The target is an XRE family transcriptional regulator from Erysipelotrichales, and the sequence used here may represent just one of its domains.

Target sequence: MNKIAKVNHPVVKNIVRVINDKGFKQNAIAENAGMTPQALCDVIGDRRILKINEIVRLAAALGVDISELFKTD

The site is mostly helical. It takes in the target's N-terminal stretch from K3 to V11, a loop at I49 to K51, the helix from I52 to A60, and V64, D65, I66 and F70 beyond it. The binder is a 94-residue minibinder that initially has no reliable placement on the target.

Starting design: DKEAAKKAIIEYFLELRDEVGKDTLVDLLFQAIMFAGDVSDEEIEELVSKISDEELEEMVKELTEIIEEGNFSGFEDAKEKLESLLKKLKAQLQ

Predicted structure:
Amino acid sequence: MNKIAKVNHPVVKNIVRVINDKGFKQNAIAENAGMTPQALCDVIGDRRILKINEIVRLAAALGVDISELFKTD
Amino acid sequence: DKEAAKKAIIEYFLELRDEVGKDTLVDLLFQAIMFAGDVSDEEIEELVSKISDEELEEMVKELTEIIEEGNFSGFEDAKEKLESLLKKLKAQLQ
Repeated sequence: MNKIAKVNHPVVKNIVRVINDKGFKQNAIAENAGMTPQALCDVIGDRRILKINEIVRLAAALGVDISELFKTD
Repeated sequence: DKEAAKKAIIEYFLELRDEVGKDTLVDLLFQAIMFAGDVSDEEIEELVSKISDEELEEMVKELTEIIEEGNFSGFEDAKEKLESLLKKLKAQLQ
């Protein structure tokens, strides 16, 4: 696991899971969170560190409490 | 386990700064706090000794903006932890 993946874990995994579980479009979620689709793609691909303000906005766009994104198995 | 994750993030602090930019320092500290709980005054002093005063001032500014702009409904513990971090970082500016 690269350094960026270690920092983004578990938040990125939970974002992907919620998108899939609720049948959302990734590009629509990015736009609602004030991110470009490429920026979210880079975060999901562990090429870019996810910032705190993006976590807050992504939680709102996904319709979940921010604590849901920090859950571990 | 939680302490191991915090230590790993702290170890990568300067390396990640060089790779991804200085504007990620607050995000790295936030992740450490969320995995391991609060960061001690000693840990803060160690991290601050490795960055410039200018970098510390930017971290304080960024963290203030996140606290003021963020919606922490349902996650008030995170807001309290960020406020505690901000207080500790401000103390280091003296």

All structures here are models, and every effect on binding is a prediction from scoring them, not a measurement. Each candidate is compared with the baseline, the best design up to that point.

The first candidate, M34T in the binder's helix 2, ranks worse than the start. It trades a long, flexible side chain for a short, polar one, but neither design docks convincingly, so contacts cannot explain the difference.

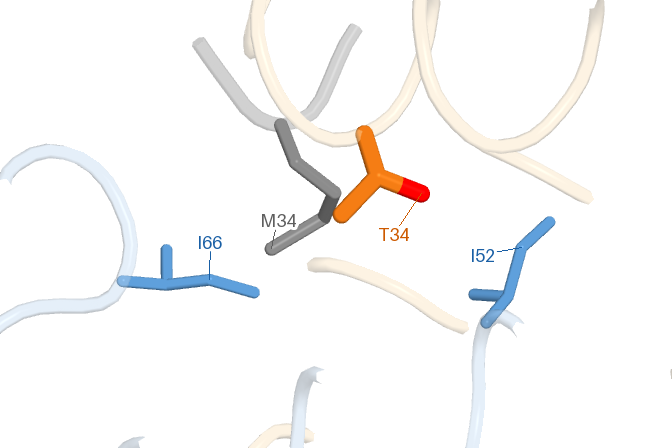
M34T near target I52 and I66, with the old binder laid onto the new pose; in the close-ups the old side chain is gray, the new one orange and target residues blue. Throughout, dashed lines are the polar contacts of just the one model drawn; a bond that most other predictions lack is treated as absent in the text.

L28V, also in helix 2, is a large predicted gain. The binder now has a credible pose, with its V28 resting against target V7. The shorter side chain may let the helix settle closer to this hydrophobic surface, though there is no trustworthy earlier pose to compare. L28V becomes the baseline.

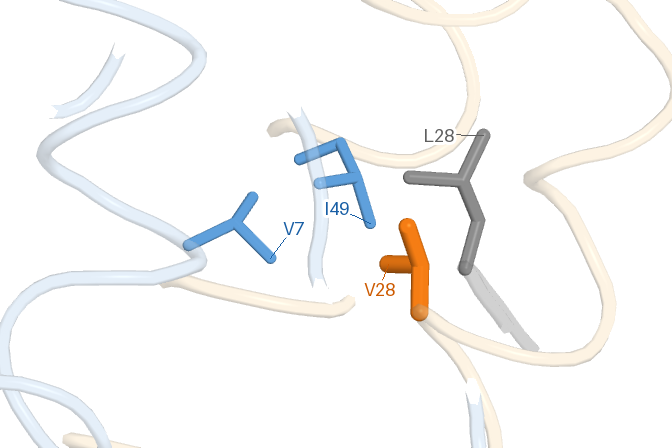
L28V with target V7 and I49.

I66V, in the binder's helix 4, ranks lower. Both isoleucine and valine touch target I52, and binder V28 additionally reaches target I49. One methyl group less might loosen the packing, but the contacts offer no clear cause.

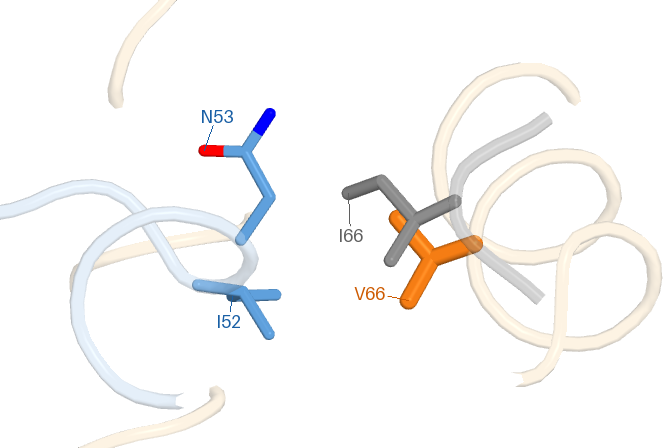
Binder edit I66V with target I52 and N53.

F75N, in a binder loop, is predicted to be harmless, ranking about level with the baseline. The phenylalanine lies across target V56, A59, A60, D65 and I66. Asparagine keeps only the contact with target I66 and adds a hydrogen bond to its backbone, while binder Q31 picks up target V7. These additions may offset the lost nonpolar surface. With no advantage to the edit, F75 stays.

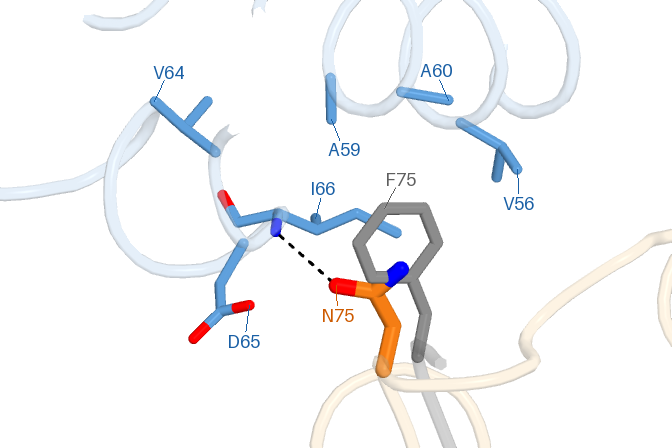
F75N with target V56, A59, A60, V64, D65 and I66.

M34V ranks far worse. In the baseline, binder M34 leans on target F70, and with valine the complex no longer has a dependable pose. Threonine also fared badly here, which suggests that short, beta-branched residues lack methionine's reach or sit less comfortably in the helix.

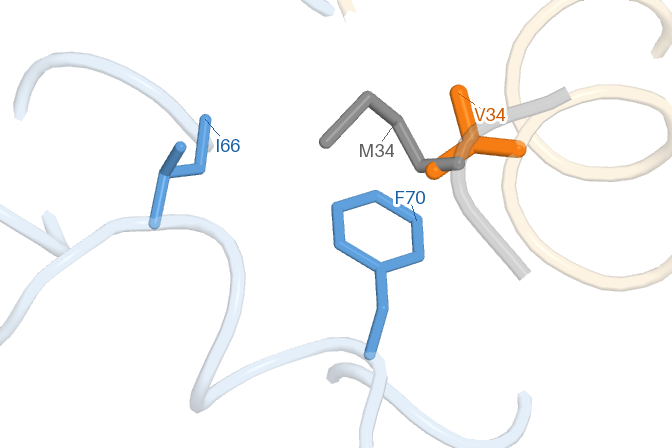
M34V with target I66 and F70.

Q31L/S84N is far inferior by the score. In helix 2, binder Q31 touches target V11, I55 and F70, whereas leucine touches V7 and F70. Binder position 84, in helix 5, has no consistent target contact either way. The salt bridge from binder E62 to target K51 also disappears. The loss cannot be assigned to either edit alone.

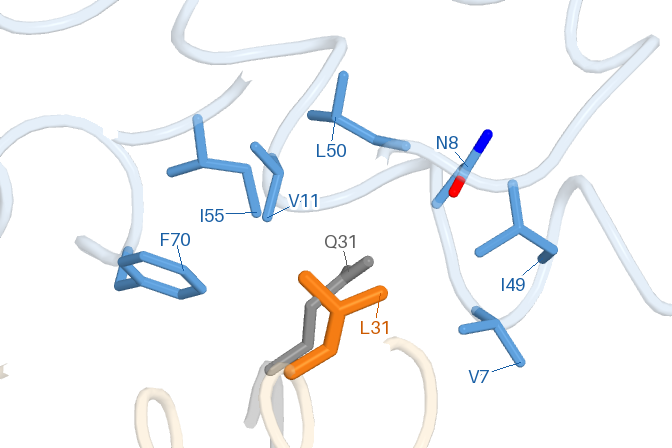
Q31L with target V7, N8, V11, I49, L50, I55 and F70.

E19S, in helix 1, is a large predicted loss. Binder E19 lies along target K3 and forms a salt bridge with it, and serine, short and uncharged, does neither. Binder V28 gains target I49, but three other binder contacts go: the Y12 hydrogen bond to target K6, the E62 bridge to target K51 and the F75 contact with target D65. The glutamate probably helps hold this edge of the interface in place.

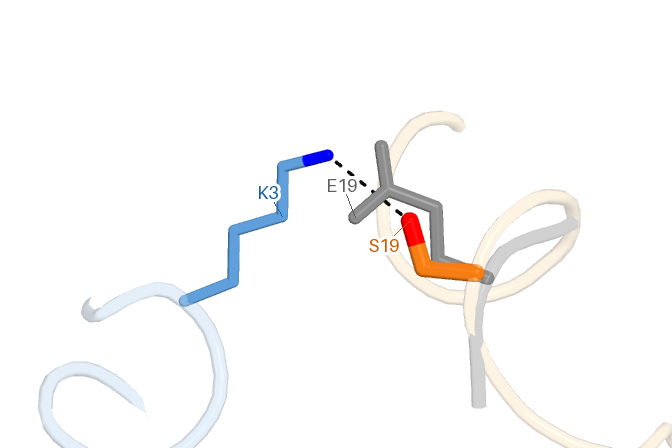
E19S with target K3.

D23E/T24D/F35R/I66V ranks higher. Binder residue 23 keeps its backbone hydrogen bond to target K51, while D24 preserves the threonine's contact with target I49 and adds a salt bridge to K51. Binder R35 only grazes target P10, F70 and T72, where phenylalanine sat against all three and V11. Binder V66 still meets target I52.

Elsewhere, binder E15 gains a salt bridge to target K6, binder Y12 shifts its hydrogen bond to the K6 backbone, and binder E62 lets go of target K51. The new charge pairs are plausible contributors, but no edit is isolated, and I66V ranked lower alone. All four enter the baseline.

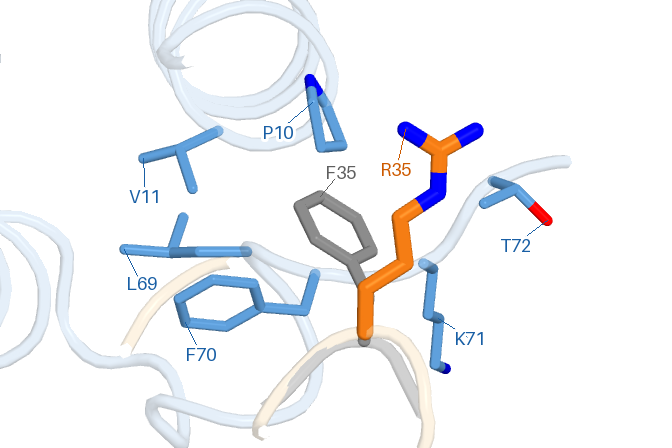
F35R with target P10, V11, L69, F70, K71 and T72.

E15D/V26F ranks much lower. Aspartate keeps the charge at binder position 15 but loses the bridge to target K6, presumably because it is shorter. In helix 2, F26 makes fuller contact with target I52 than valine did. Binder R35 gains target P10, while binder L16 and F75 lose target V7 and I66, respectively. The bulky ring may be displacing the binder, although either edit could be responsible.

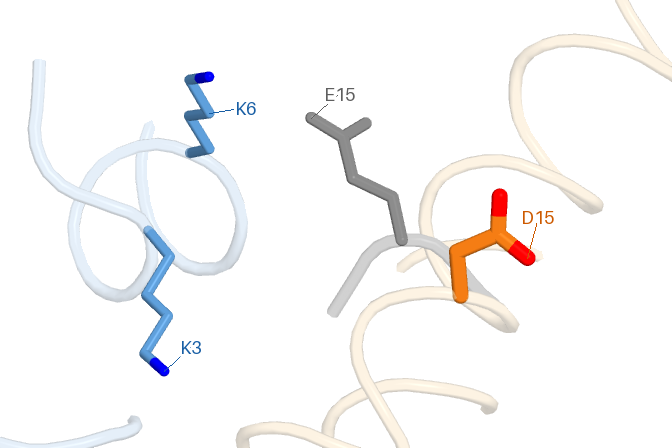
E15D with target K3 and K6.

D27I/F30D/F75Y/L82I is predicted to be very harmful, and the model can no longer place the binder with confidence. In the baseline, binder D27 nestles against target K51 and I52, forming a salt bridge with the lysine and a hydrogen bond to the I52 backbone. An isoleucine side chain can make neither bond. Binder F30 and L82 also touch target I52, so F30D puts a charge beside a hydrophobic residue, while F75Y adds a hydroxyl at the patch around target V56. Any of these could contribute.

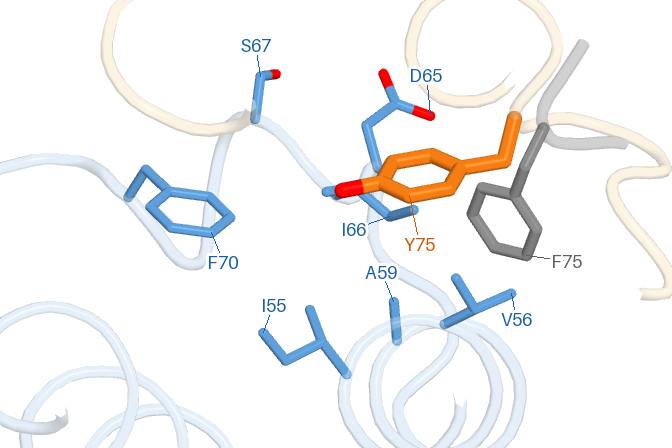
F75Y laid onto the earlier design's pose, with target I55, V56, A59, D65, I66, S67 and F70.

Y12L/E19D/F30P/F75M also ranks far worse, with no reliable pose. The edits remove the binder Y12 hydrogen bond to the target K6 backbone, shorten the residue beside target K3, and replace the rings facing target I52 and V56. Proline within helix 2 is a natural suspect because it disrupts helical hydrogen bonding, but this candidate cannot single it out.

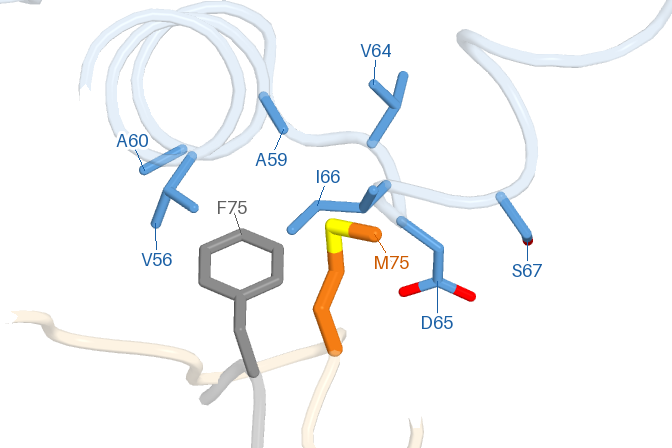
F75M laid onto the earlier design's pose, with target V56, A59, A60, V64, D65, I66 and S67.

F30Q on its own is a large predicted loss. Exchanging the ring that covers target I52 for a polar amide is enough to leave the docking uncertain. Aspartate and proline here accompanied the same result, so binder position 30 appears to need a large hydrophobic side chain.

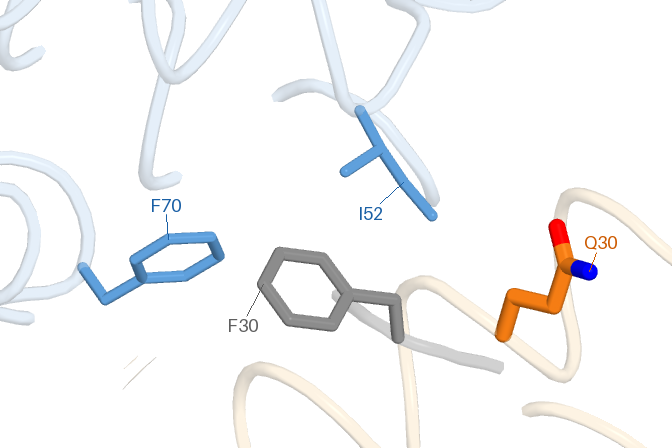
F30Q laid onto the earlier design's pose, with target I52 and F70.

V20P/E23N/L63K/F72D is far inferior by the score and again lacks a convincing pose. In the baseline, binder V20 touches target I49, E23 bonds through the backbone to target K51, L63 brushes target I52, and F72 sits on target V56. Two hydrophobic residues become charged and a proline constrains the loop before helix 2, so both the interface and the binder's fold may suffer.

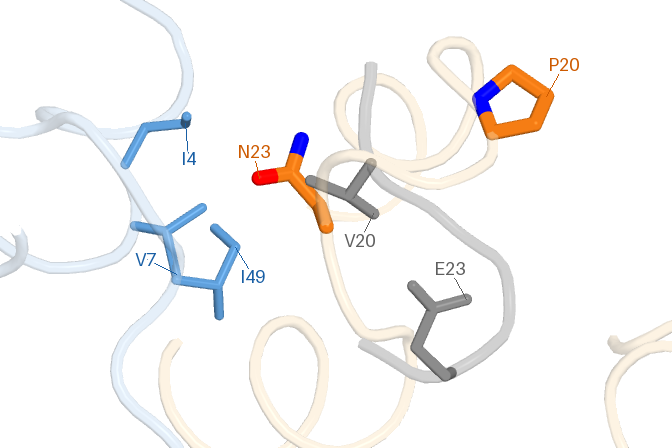
E23N and V20P laid onto the earlier design's pose, with target I4, V7 and I49.

L16E/D27Q/M34V/F72A ranks far lower, and its placement is unreliable too. Binder L16, which touches target K3, K6 and V7, becomes charged, and D27 loses the charge that pairs with target K51. The side chains meeting target F70 and V56 both shrink. M34V was already very costly alone, so this says little about the other three edits.

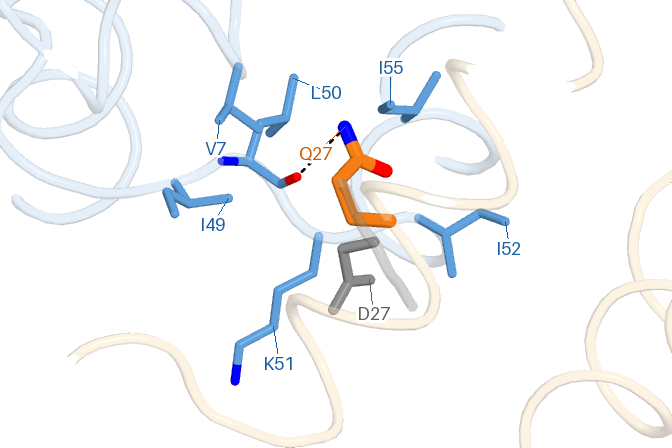
D27Q with target V7, I49, L50, K51, I52 and I55.

L16I/Q31L is a predicted gain. Binder I16 only skims target V7, where leucine touched K3, K6 and V7. Binder L31 gives up the glutamine's hydrogen bond to the target L50 backbone but keeps target V7, I55 and F70, a nonpolar group that should suit leucine. Around them, binder V28 gains target I49 as D24 leaves it, R35 bonds to the target K6 backbone, Y12 moves its bond to the target K3 backbone, and E15 loses its salt bridge.

Q31L ranked far worse alongside S84N on an earlier baseline, so its partner edit or its surroundings evidently matter. The pair is carried forward.

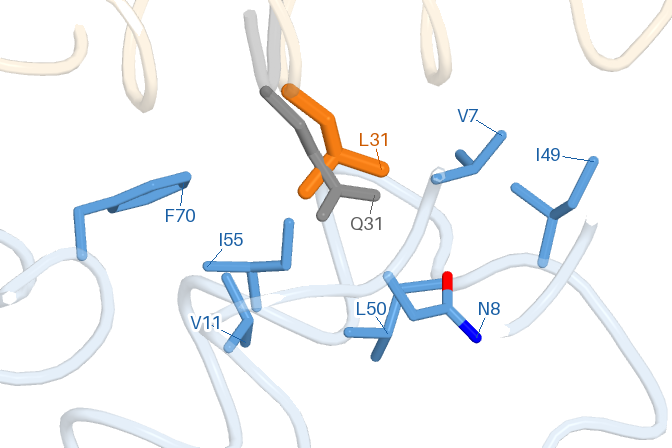
Q31L with target V7, N8, V11, I49, L50, I55 and F70.

A32V ranks worse. Neither residue makes a lasting target contact, so the interface does not explain it. Valine may simply be less welcome than alanine in the binder's helix 2.

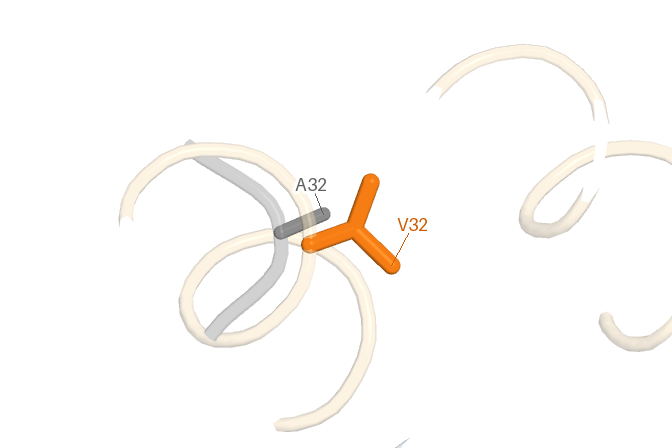
A32V, with no target residue close enough to be drawn.

Y12L/E55Q/G70D is superior by the score. Binder L12 retains contact with target K6 but gives up the tyrosine's contact with target V7 and its hydrogen bond to the K3 backbone. Binder position 55 has no persistent target contact before or after. In a binder loop, D70 now meets target N53 and forms a salt bridge with R57, where glycine offered nothing steady. That bridge is the likeliest source of the gain, though it is not tested alone. All three edits join the baseline.

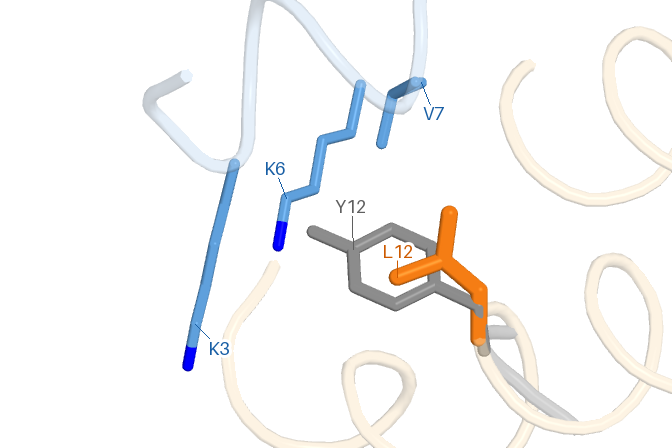
Y12L with target K3, K6 and V7.

D27E/R35I ranks much worse. Binder E27 keeps the aspartate's interactions with target K51 and I52 and also reaches I49. Binder I35 touches target P10 and F70, but loses the arginine's contact with H9 and its hydrogen bond to the K6 backbone. Binder L12, D24 and F30 gain target V7, I49 and F70, respectively, while binder V28 and L31 lose target I49 and I55. The lost bond or a shift of helix 2 may be the cause, and the two edits cannot be separated.

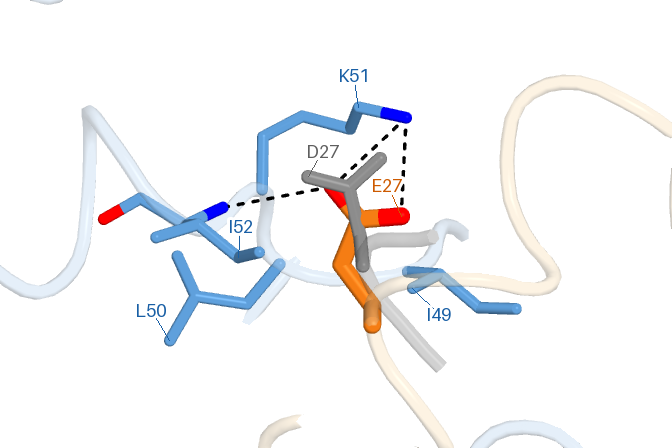
D27E with target I49, L50, K51 and I52.

The best design overall is the one produced by Y12L/E55Q/G70D. It ranks far above the start, has a confidently predicted interface, and carries Y12L/L16I/D23E/T24D/L28V/Q31L/F35R/E55Q/I66V/G70D.

Final design: DKEAAKKAIIELFLEIRDEVGKEDLVDVLFLAIMRAGDVSDEEIEELVSKISDEQLEEMVKELTEVIEEDNFSGFEDAKEKLESLLKKLKAQLQ

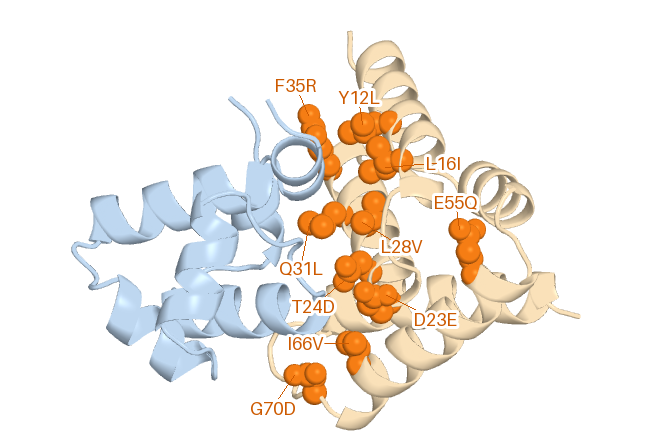
The whole final complex, with the target pale blue, the binder pale orange and the side chains that differ from the start as orange spheres.

For this target, the predictions favor a hydrophobic face on the binder's helix 2. The firmest evidence is for a small valine at 28 against target V7 and I49, a phenylalanine at 30 against I52 and I55, and a long methionine at 34 against F70. Binder L31 fits among target V7, I55 and F70, though its value depends on context. Binder V66 and L82 help cover target I52, and F72 and F75 cover the patch around target V56, although asparagine was tolerated at 75.

Around that core, the predictions favor acidic side chains facing the target's basic ones: binder E19 for K3, D24 and D27 for K51, and D70 for R57, with binder R35 bonding to the target K6 backbone. Of these, only E19 was tested by a single edit. They argue against polar replacements at binder 30, short branched residues at 34, serine at 19 and valine at 32, and less certainly against prolines in or near helix 2 and charges that face the target's hydrophobic patches.